# Side-chain swaps at the interface of a nanobody with a Fusobacterium YceD family protein

A phenylalanine projecting from a β-strand marked the chosen site on the target, a YceD family protein from Fusobacterium. In the starting model, side chains from all three complementarity-determining regions (CDRs) of a nanobody binder gathered around its ring. All structures were computed, as was every judgment of whether a swap strengthened, weakened or maintained binding; nothing was measured.

Target sequence: MKIRLSEIDVVNTKKFEYEISHLEDIQLIGNVTVEGTIQKDKNEYIVFGKYSAKISTTCVRCLSPLEVELKDKDFYGVAINERDYQEYLDGLDKQGLMDDRDYIEVRDDELDIDEIVREQLILDMPQYPSCTPKCEDETYLEKYSGEETDSRWAGLMNIKINN

Starting nanobody sequence: QVQLVESGGGLVQPGGSLRLSCAASGITSSLYVMGWYRQAPGKQRELVARSYTERYKNYADSVKGRFTISRDNDKSTVYLQMNSLKPEDTAVYYCNIIVYGSESDDPDESWGQGTQVTVSS

Modelled complex:
């Protein structure tokens, strides 16, 4: 779904609801459902909403296929046009400031909502997807790891370890 | 019709802390923005903090690093943790909500009645 910023200049606020059938480098199971709003605030275009998705992936421990469900996850983005983004960067350089804003620069009047959702989906994925509560053949993993009791590595396998 | 109930205001010494709460009822959509505004005597109402999602939040420059807005979507409640309070933070604090996704094209905006925060030695 692409939204024209020039349309938002006229209407100020637009609600959207749609489905995504394909995202680059993501193995979707079915469609991603998206619901959100875009609104103009001065020269900024604020996008926020919710998405839900199911992703086919592989357990990092036993390499079995598994599904990850992401339900009612928040996404957001703040877009500005190319001219205003260049002015923002120029202002930072004159003051010796670092860029601490995560702006989306829009060059061709079109904001890609799919890409905002895709980026958030990647962040919402478990870093190390694994079978829950554990793999059926966990003994195989321990046999080849060489550190059967080292809990430092359990955090990398998406296992909760408290101090 | 959204109703907002604020609590948590009071009198505190400089450097102290307060936590404001605002519970909303009657929300008809999951797409809403909640925030806090304040109005000091003789001044215009100004934005303090706004929460678009549990993760995306905006703050006025005067409160960055001292105030934290948070939101509990299950309770439809927004909080404002105010630390390192200064006399210039003295104001009536108002909860605000804007609800998107009504059948109307216009968002529905509602305000609380306000809660007094006084920072005085």
């Amino acid at each position: 779904m692409k939204i024209r910023l020039s349309e938002i200049d006229v209407v100020n606020t637009k609600k959207f609801e749609y489905e995504i059938s394909h995202l680059e480098d993501i193995q979707l199971i079915g469609n991603v459902t998206v619901e959100g709003t875009i609104q103009k605030d001065k020269n900024e275009y604020i996008v926020f909403g919710k998405y839900s998705a199911k992703i086919s992936t592989t357990c990092v421990r036993c390499l079995s296929p598994l599904e990850v469900e992401l339900k009612d996850k928040d996404f957001y983005g703040v877009a500005i046009n190319e001219r205003d983004y260049q002015e923002y960067l120029d202002g930072l350089d004159k003051q010796g400031l670092m860029d601490d804003r995560d702006y989306i620069e829009v060059r061709d009047d079109e904001l890609d909502i799919d890409e905002i959702v895709r980026e958030q989906l990647i962040l919402d994925m478990p870093q190390y997807p694994s079978c829950t509560p554990k793999c059926e053949d966990e003994t195989y993993l321990e046999k080849y790891s060489g550190e059967e009791t080292d809990s430092r590595w359990a955090g990398l396998m998406n296992i909760k370890i408290n101090n | 019709q959204v109703q907002l109930v604020e609590s948590g205001g009071g009198l505190v010494q400089p450097g102290g802390s307060l936590r404001l709460s605002c519970a909303a009822s009657g929300i008809t959509s999951s797409l809403y923005v909640m925030g806090w505004y304040r109005q000091a005597p003789g001044k215009q109402r100004e934005l303090v903090a706004r929460s678009y999602t549990e993760r995306y939040k905006n703050y006025a420059d005067s409160v960055k690093g001292r105030f934290t807005i948070s939101r509990d979507n299950d309770k439809s409640t927004v909080y404002l943790q105010m630390n390192s309070l200064k006399p210039e933070d003295t104001a009536v604090y108002y909860c605000n909500i804007i609800v998107y996704g009504s059948e109307s094209d216009d968002p529905d905006e509602s305000w609380g009645q306000g809660t007094q925060v006084t920072v005085s030695s």

Residues were numbered sequentially along each chain, not by an antibody scheme, making the target's phenylalanine F48. Each design introduced one swap into the reference, meaning the best nanobody so far, and was compared with it.

## The CDR1 and CDR2 contact surface

The L31Y swap in CDR1 gave a far lower predicted affinity than the starting nanobody. The leucine had rested against target residues E35, G36 and G49, whereas the tyrosine design could not be placed reliably on the target. Glycines leave a strand's backbone exposed to close approach, so a surface that accommodated leucine may have had no room for a longer, rigid ring.

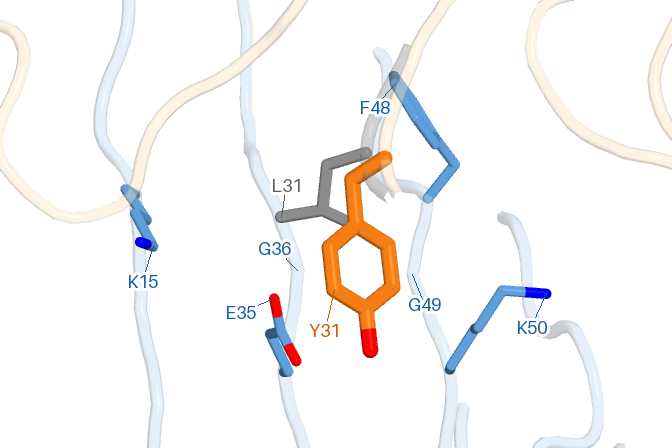
L31Y is laid onto the earlier design's pose near target K15, E35, G36, F48, G49 and K50, with the old side chain gray, the new one orange and target residues blue. Each close-up shows one of several predicted models, with close polar atoms joined by dashes; only those that persist from model to model count as bonds in the text.

The Y56F design, altered in CDR2, ranked higher and became the reference. Phenylalanine lay against target I46, Y76 and V78 just as tyrosine had, and elsewhere binder S30 gained a hydrogen bond to target E35. This largely nonpolar patch plausibly suited a ring without a hydroxyl, since a polar group is costly to withdraw from water unless it finds a partner.

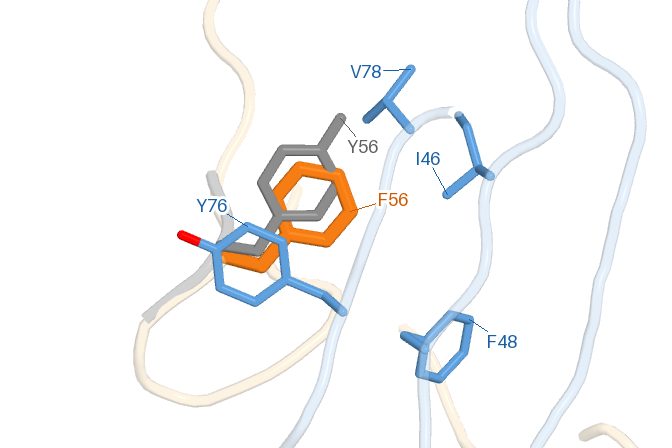
Y56F is shown with target I46, F48, Y76 and V78.

Next door in CDR2, R55G was predicted to be very harmful. Binder R55, initially hydrogen-bonded to the backbone of target D74, formed a salt bridge in the reference with D124 on a target helix. With glycine, no dependable binding arrangement emerged. The swap removed the charge pair and probably loosened the loop, and either effect could have contributed.

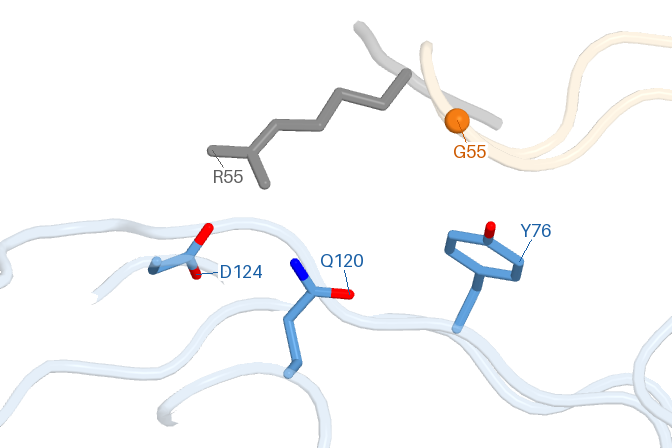
R55G is shown with target Y76, Q120 and D124.

Predicted affinity was lower with Y32I in CDR1. The tyrosine had only grazed target F48, and isoleucine made no consistent contact with the target. So small a loss explained little, although the ring may have helped to shape its own loop.

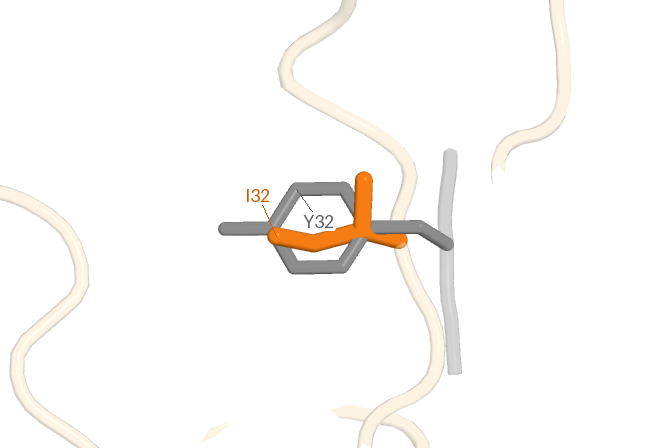
Y32I is shown with no target residue near enough to be drawn.

## CDR3 and the strands around target F48

The CDR3 swap S102T left the ranking about the same, and the reference kept its serine. That residue had no persistent target contact, while threonine made a backbone hydrogen bond to target K15. The added bond brought no evident benefit, perhaps because it merely replaced one with water.

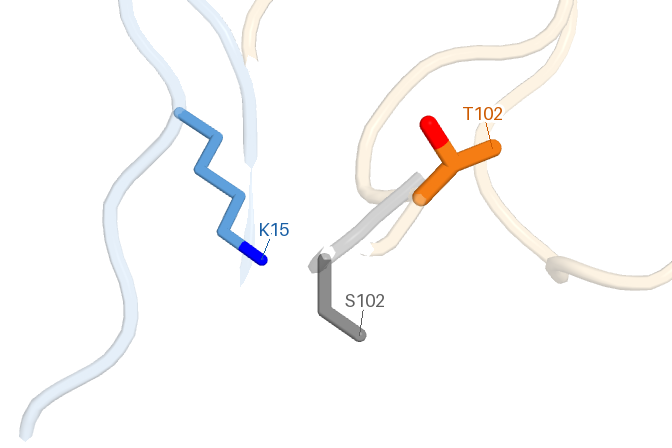
S102T is shown with target K15.

With T53F in CDR2, the design ranked lower. Threonine had sat against target F48 and D74, and phenylalanine extended that footprint to G49 and K50. Binder R50 gained a salt bridge to target D41, and binder Y52 reached target Y76, but binder F56 left target I46 and V78 and met F75. The bulkier residue seemed to have pushed F56 away from its aliphatic partners, a cost the new contacts apparently did not repay.

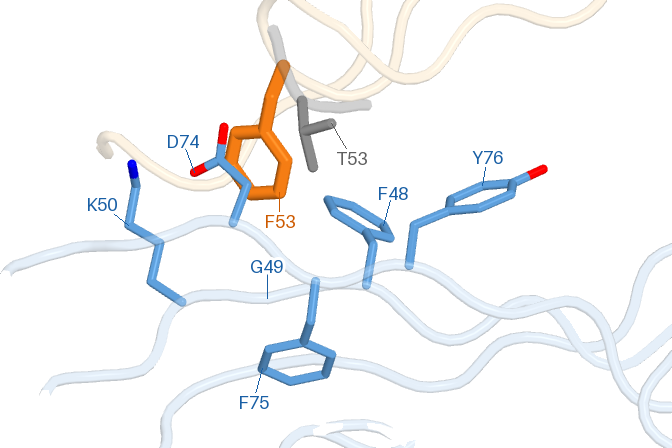
T53F is shown with target F48, G49, K50, D74, F75 and Y76.

In CDR3, Y100W was predicted to be helpful, and it joined Y56F in the reference. Tyrosine had contacted target T13, T37, Q39 and F48, with a hydrogen bond to Q39. Tryptophan remained against T37, Q39 and F48, added K15, and hydrogen-bonded to T13 instead. Its larger indole ring probably covered this stretch of sheet more fully, while still offering a hydrogen-bond donor to a partly polar surface.

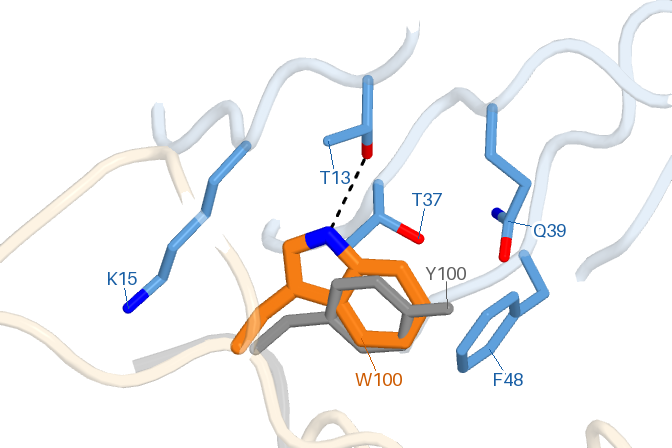
Y100W is shown with target T13, K15, T37, Q39 and F48.

Repeated in the reference that now carried W100, S102T was predicted to be harmless but no improvement, and it was not retained. Serine and threonine each only brushed target K15. The extra methyl group thus appeared to matter little with either aromatic residue at binder position 100.

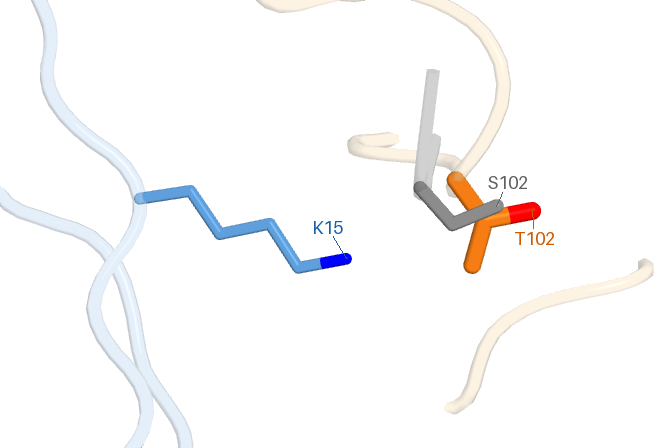
S102T, made in the W100 background, is shown with target K15.

## The target's aspartates and the CDR3 patch

The E54Y design, changed in CDR2, ranked far lower. Both glutamate and tyrosine made only marginal contact with target D74, so the contacts did not account for the result. Binder E54 had been close to the like charge of D74 in the starting model, yet replacing it with this uncharged residue was no remedy.

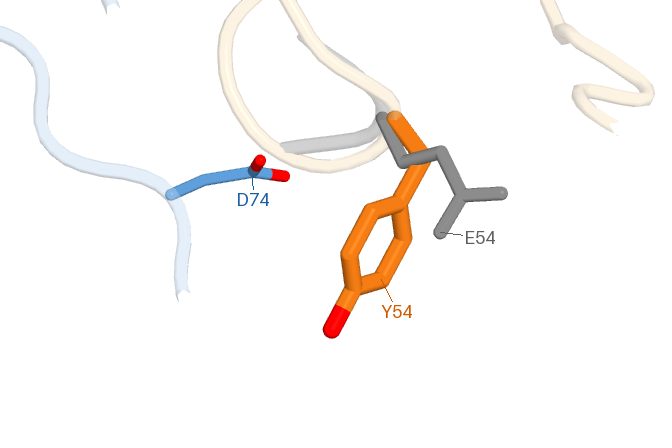
E54Y is shown with target D74.

Reversing a CDR2 charge with R50D left predicted affinity essentially unchanged, and the reference stood. Arginine had been at the limit of contact with target D41, and aspartate had no stable partner on the target. Binder Y52 gained contact with target Y76, while binder T53 hydrogen-bonded to target D74 and binder R55 settled against it. In exchange, binder S30 lost its hydrogen bond to target E35, T53 lost target F48, and F56 lost target I46. These gains and losses may have roughly cancelled.

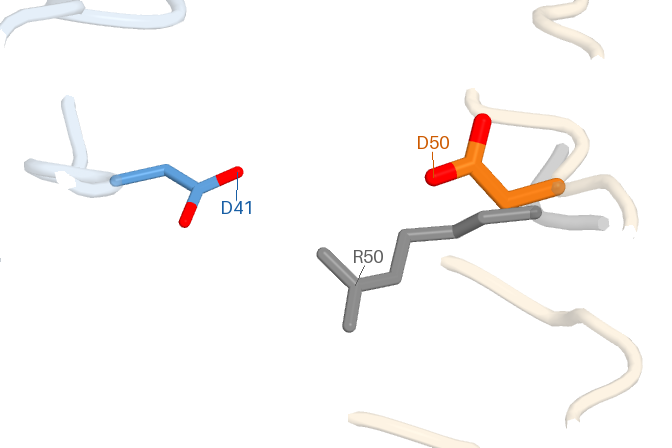
R50D is shown with target D41.

A large drop in predicted affinity followed W100S in CDR3. Where tryptophan had hydrogen-bonded to target T13 and covered K15, T37, Q39 and F48, serine scarcely reached K15 and T37. The nanobody shifted on the target: binder Y52 gained target Y76, but binder L31 lost target K15 and binder F56 lost target I46 and V78. A large ring at position 100 therefore seemed to hold the other loops in place as well as supplying contacts of its own.

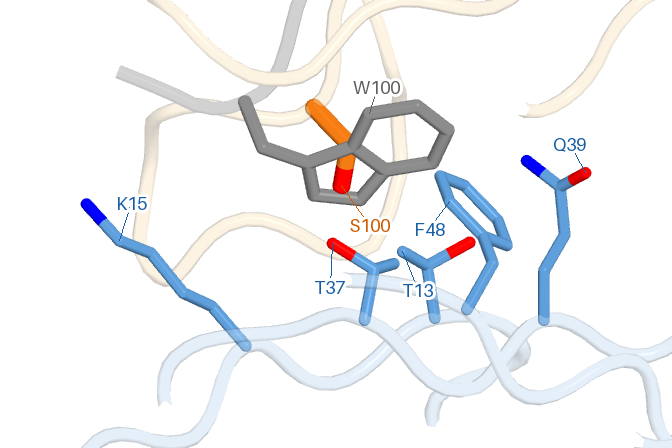
W100S is shown with target T13, K15, T37, Q39 and F48.

The CDR2 swap R50Y was predicted to be harmful. Arginine's faint contact with target D41 disappeared, and tyrosine made no lasting replacement. As with R50D, binder Y52 gained target Y76, and binder T53 and R55 made new interactions with target D74. This time, however, binder F56 lost target V78 as well as I46. Since aspartate had been tolerated, the penalty more likely reflected this further displacement of F56 than the loss of arginine's charge.

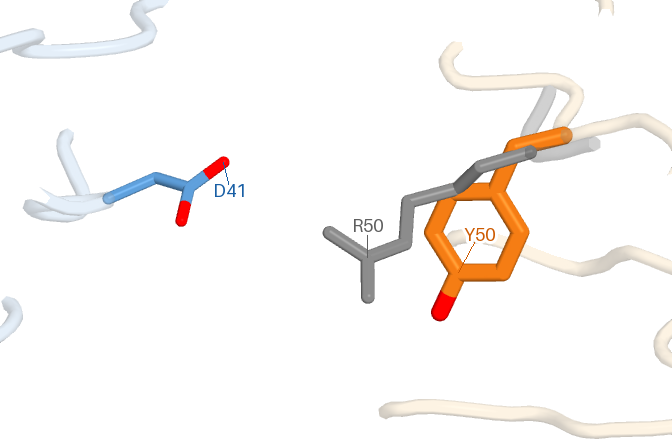
R50Y is shown with target D41.

## The center and margins of the site

The design carrying L31F in CDR1 ranked far below the reference. Leucine, which in this reference lay against target K15, G36 and T37, gave way to a ring that kept G36 and T37, lost K15 and reached F48 and G49. Because phenylalanine and tyrosine both fared badly, the likely difficulty was aromatic size or shape against the glycine-containing strands, more than tyrosine's hydroxyl.

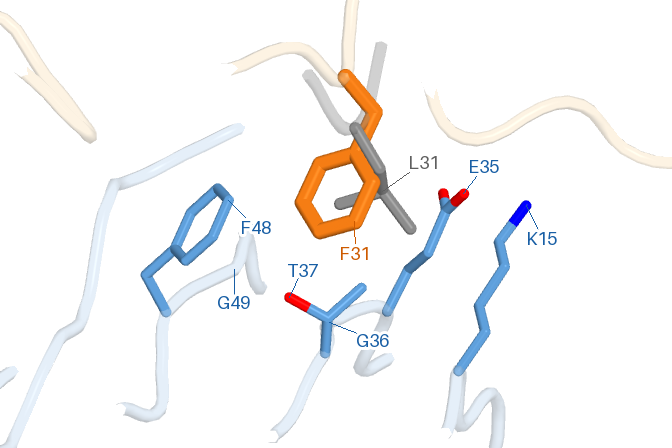
L31F is shown with target K15, E35, G36, T37, F48 and G49.

At the far end of CDR2, Y59S made no appreciable difference to the ranking and was not carried forward. Neither residue engaged the target consistently. Tolerance of so large a reduction in size suggested a position outside the working interface.

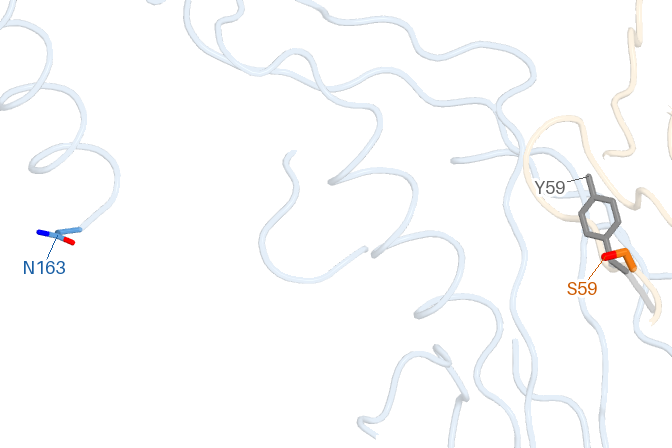
Y59S is shown with target N163.

Predicted affinity was far lower after Y52N in CDR2. The tyrosine had leaned on target I46 and F48, and the asparagine design yielded no trustworthy placement. A short polar amide presumably could not replace a broad aromatic face against these hydrophobic side chains.

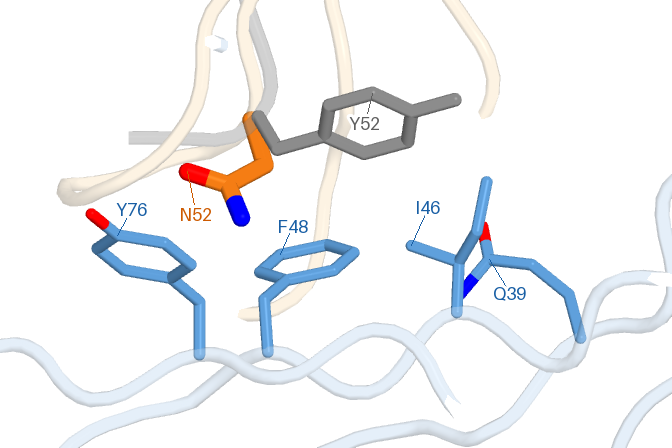
Y52N is laid onto the earlier design's pose with target Q39, I46, F48 and Y76.

The conservative CDR1 swap V33I ranked about level with the reference, which retained valine. Both side chains touched target F48. There appeared to be room for one more carbon in a branched hydrophobic residue here, but no reward for it.

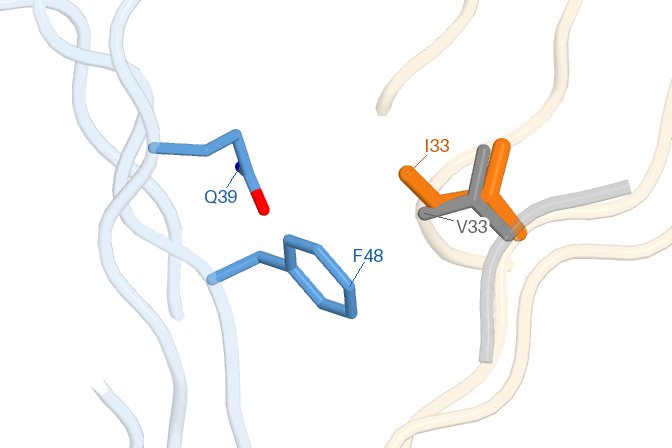
V33I is shown with target Q39 and F48.

Introducing an acid into CDR2 with T53D lowered predicted affinity. Threonine had contacted target F48 and D74, whereas aspartate lost F48 and placed its negative charge beside that of D74. Binder Y52 gained target Y76, and binder F56 traded target I46 and V78 for D74 and F75. Repulsion may have contributed, but the uncharged T53F had also dislodged F56, suggesting that threonine's compact, neutral side chain helped to seat the loop.

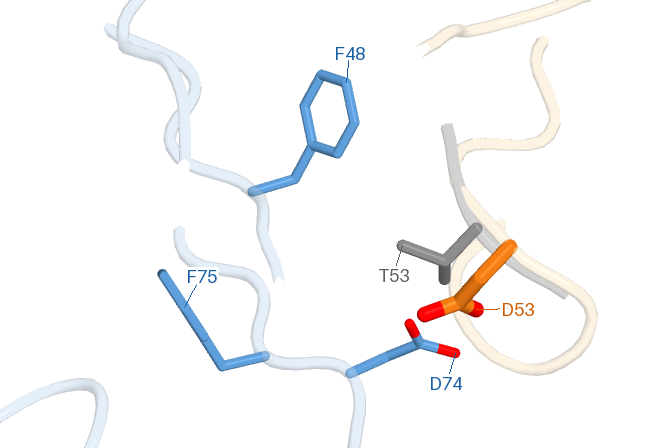
T53D is shown with target F48, D74 and F75.

## The interface as a whole

The best design overall carried Y56F and Y100W. It ranked far higher than the starting nanobody, although its interface was predicted with only moderate confidence.

Final nanobody sequence: QVQLVESGGGLVQPGGSLRLSCAASGITSSLYVMGWYRQAPGKQRELVARSYTERFKNYADSVKGRFTISRDNDKSTVYLQMNSLKPEDTAVYYCNIIVWGSESDDPDESWGQGTQVTVSS

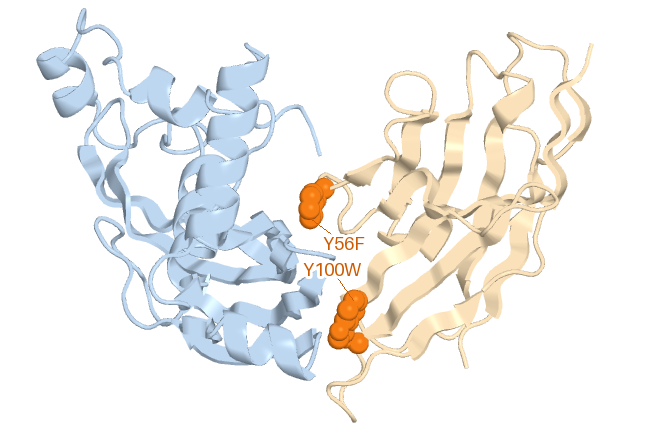
The whole final complex is shown with the target pale blue, the binder pale orange and the side chains changed by Y56F and Y100W as orange spheres.

The predictions favored a binder that surrounded target F48 and spread aromatic rings over the neighboring strands. Tryptophan was the best residue tried at binder position 100, spanning target K15, T37, Q39 and F48 and hydrogen-bonding to T13. Position 52 favored its aromatic ring against target I46 and F48, and position 56 preferred phenylalanine to tyrosine against target I46, Y76 and V78. Among these rings, the models favored leucine at 31, compact threonine at 53, and either valine or isoleucine at 33. They also favored keeping binder R55, paired with target D124, and binder Y32 and E54, whose value was not evident from their contacts.

Binder positions 59 and 102 tolerated the swaps tried without benefit, and position 50 accepted aspartate but not tyrosine. The changes to avoid, according to the predictions, were aromatic rings at 31, 50, 53 or 54, an acid at 53 beside target D74, and small residues at 52, 55 or 100. Added contacts alone were a poor guide, since every design seen to pull binder F56 off both target I46 and V78 ranked lower, whatever it gained elsewhere.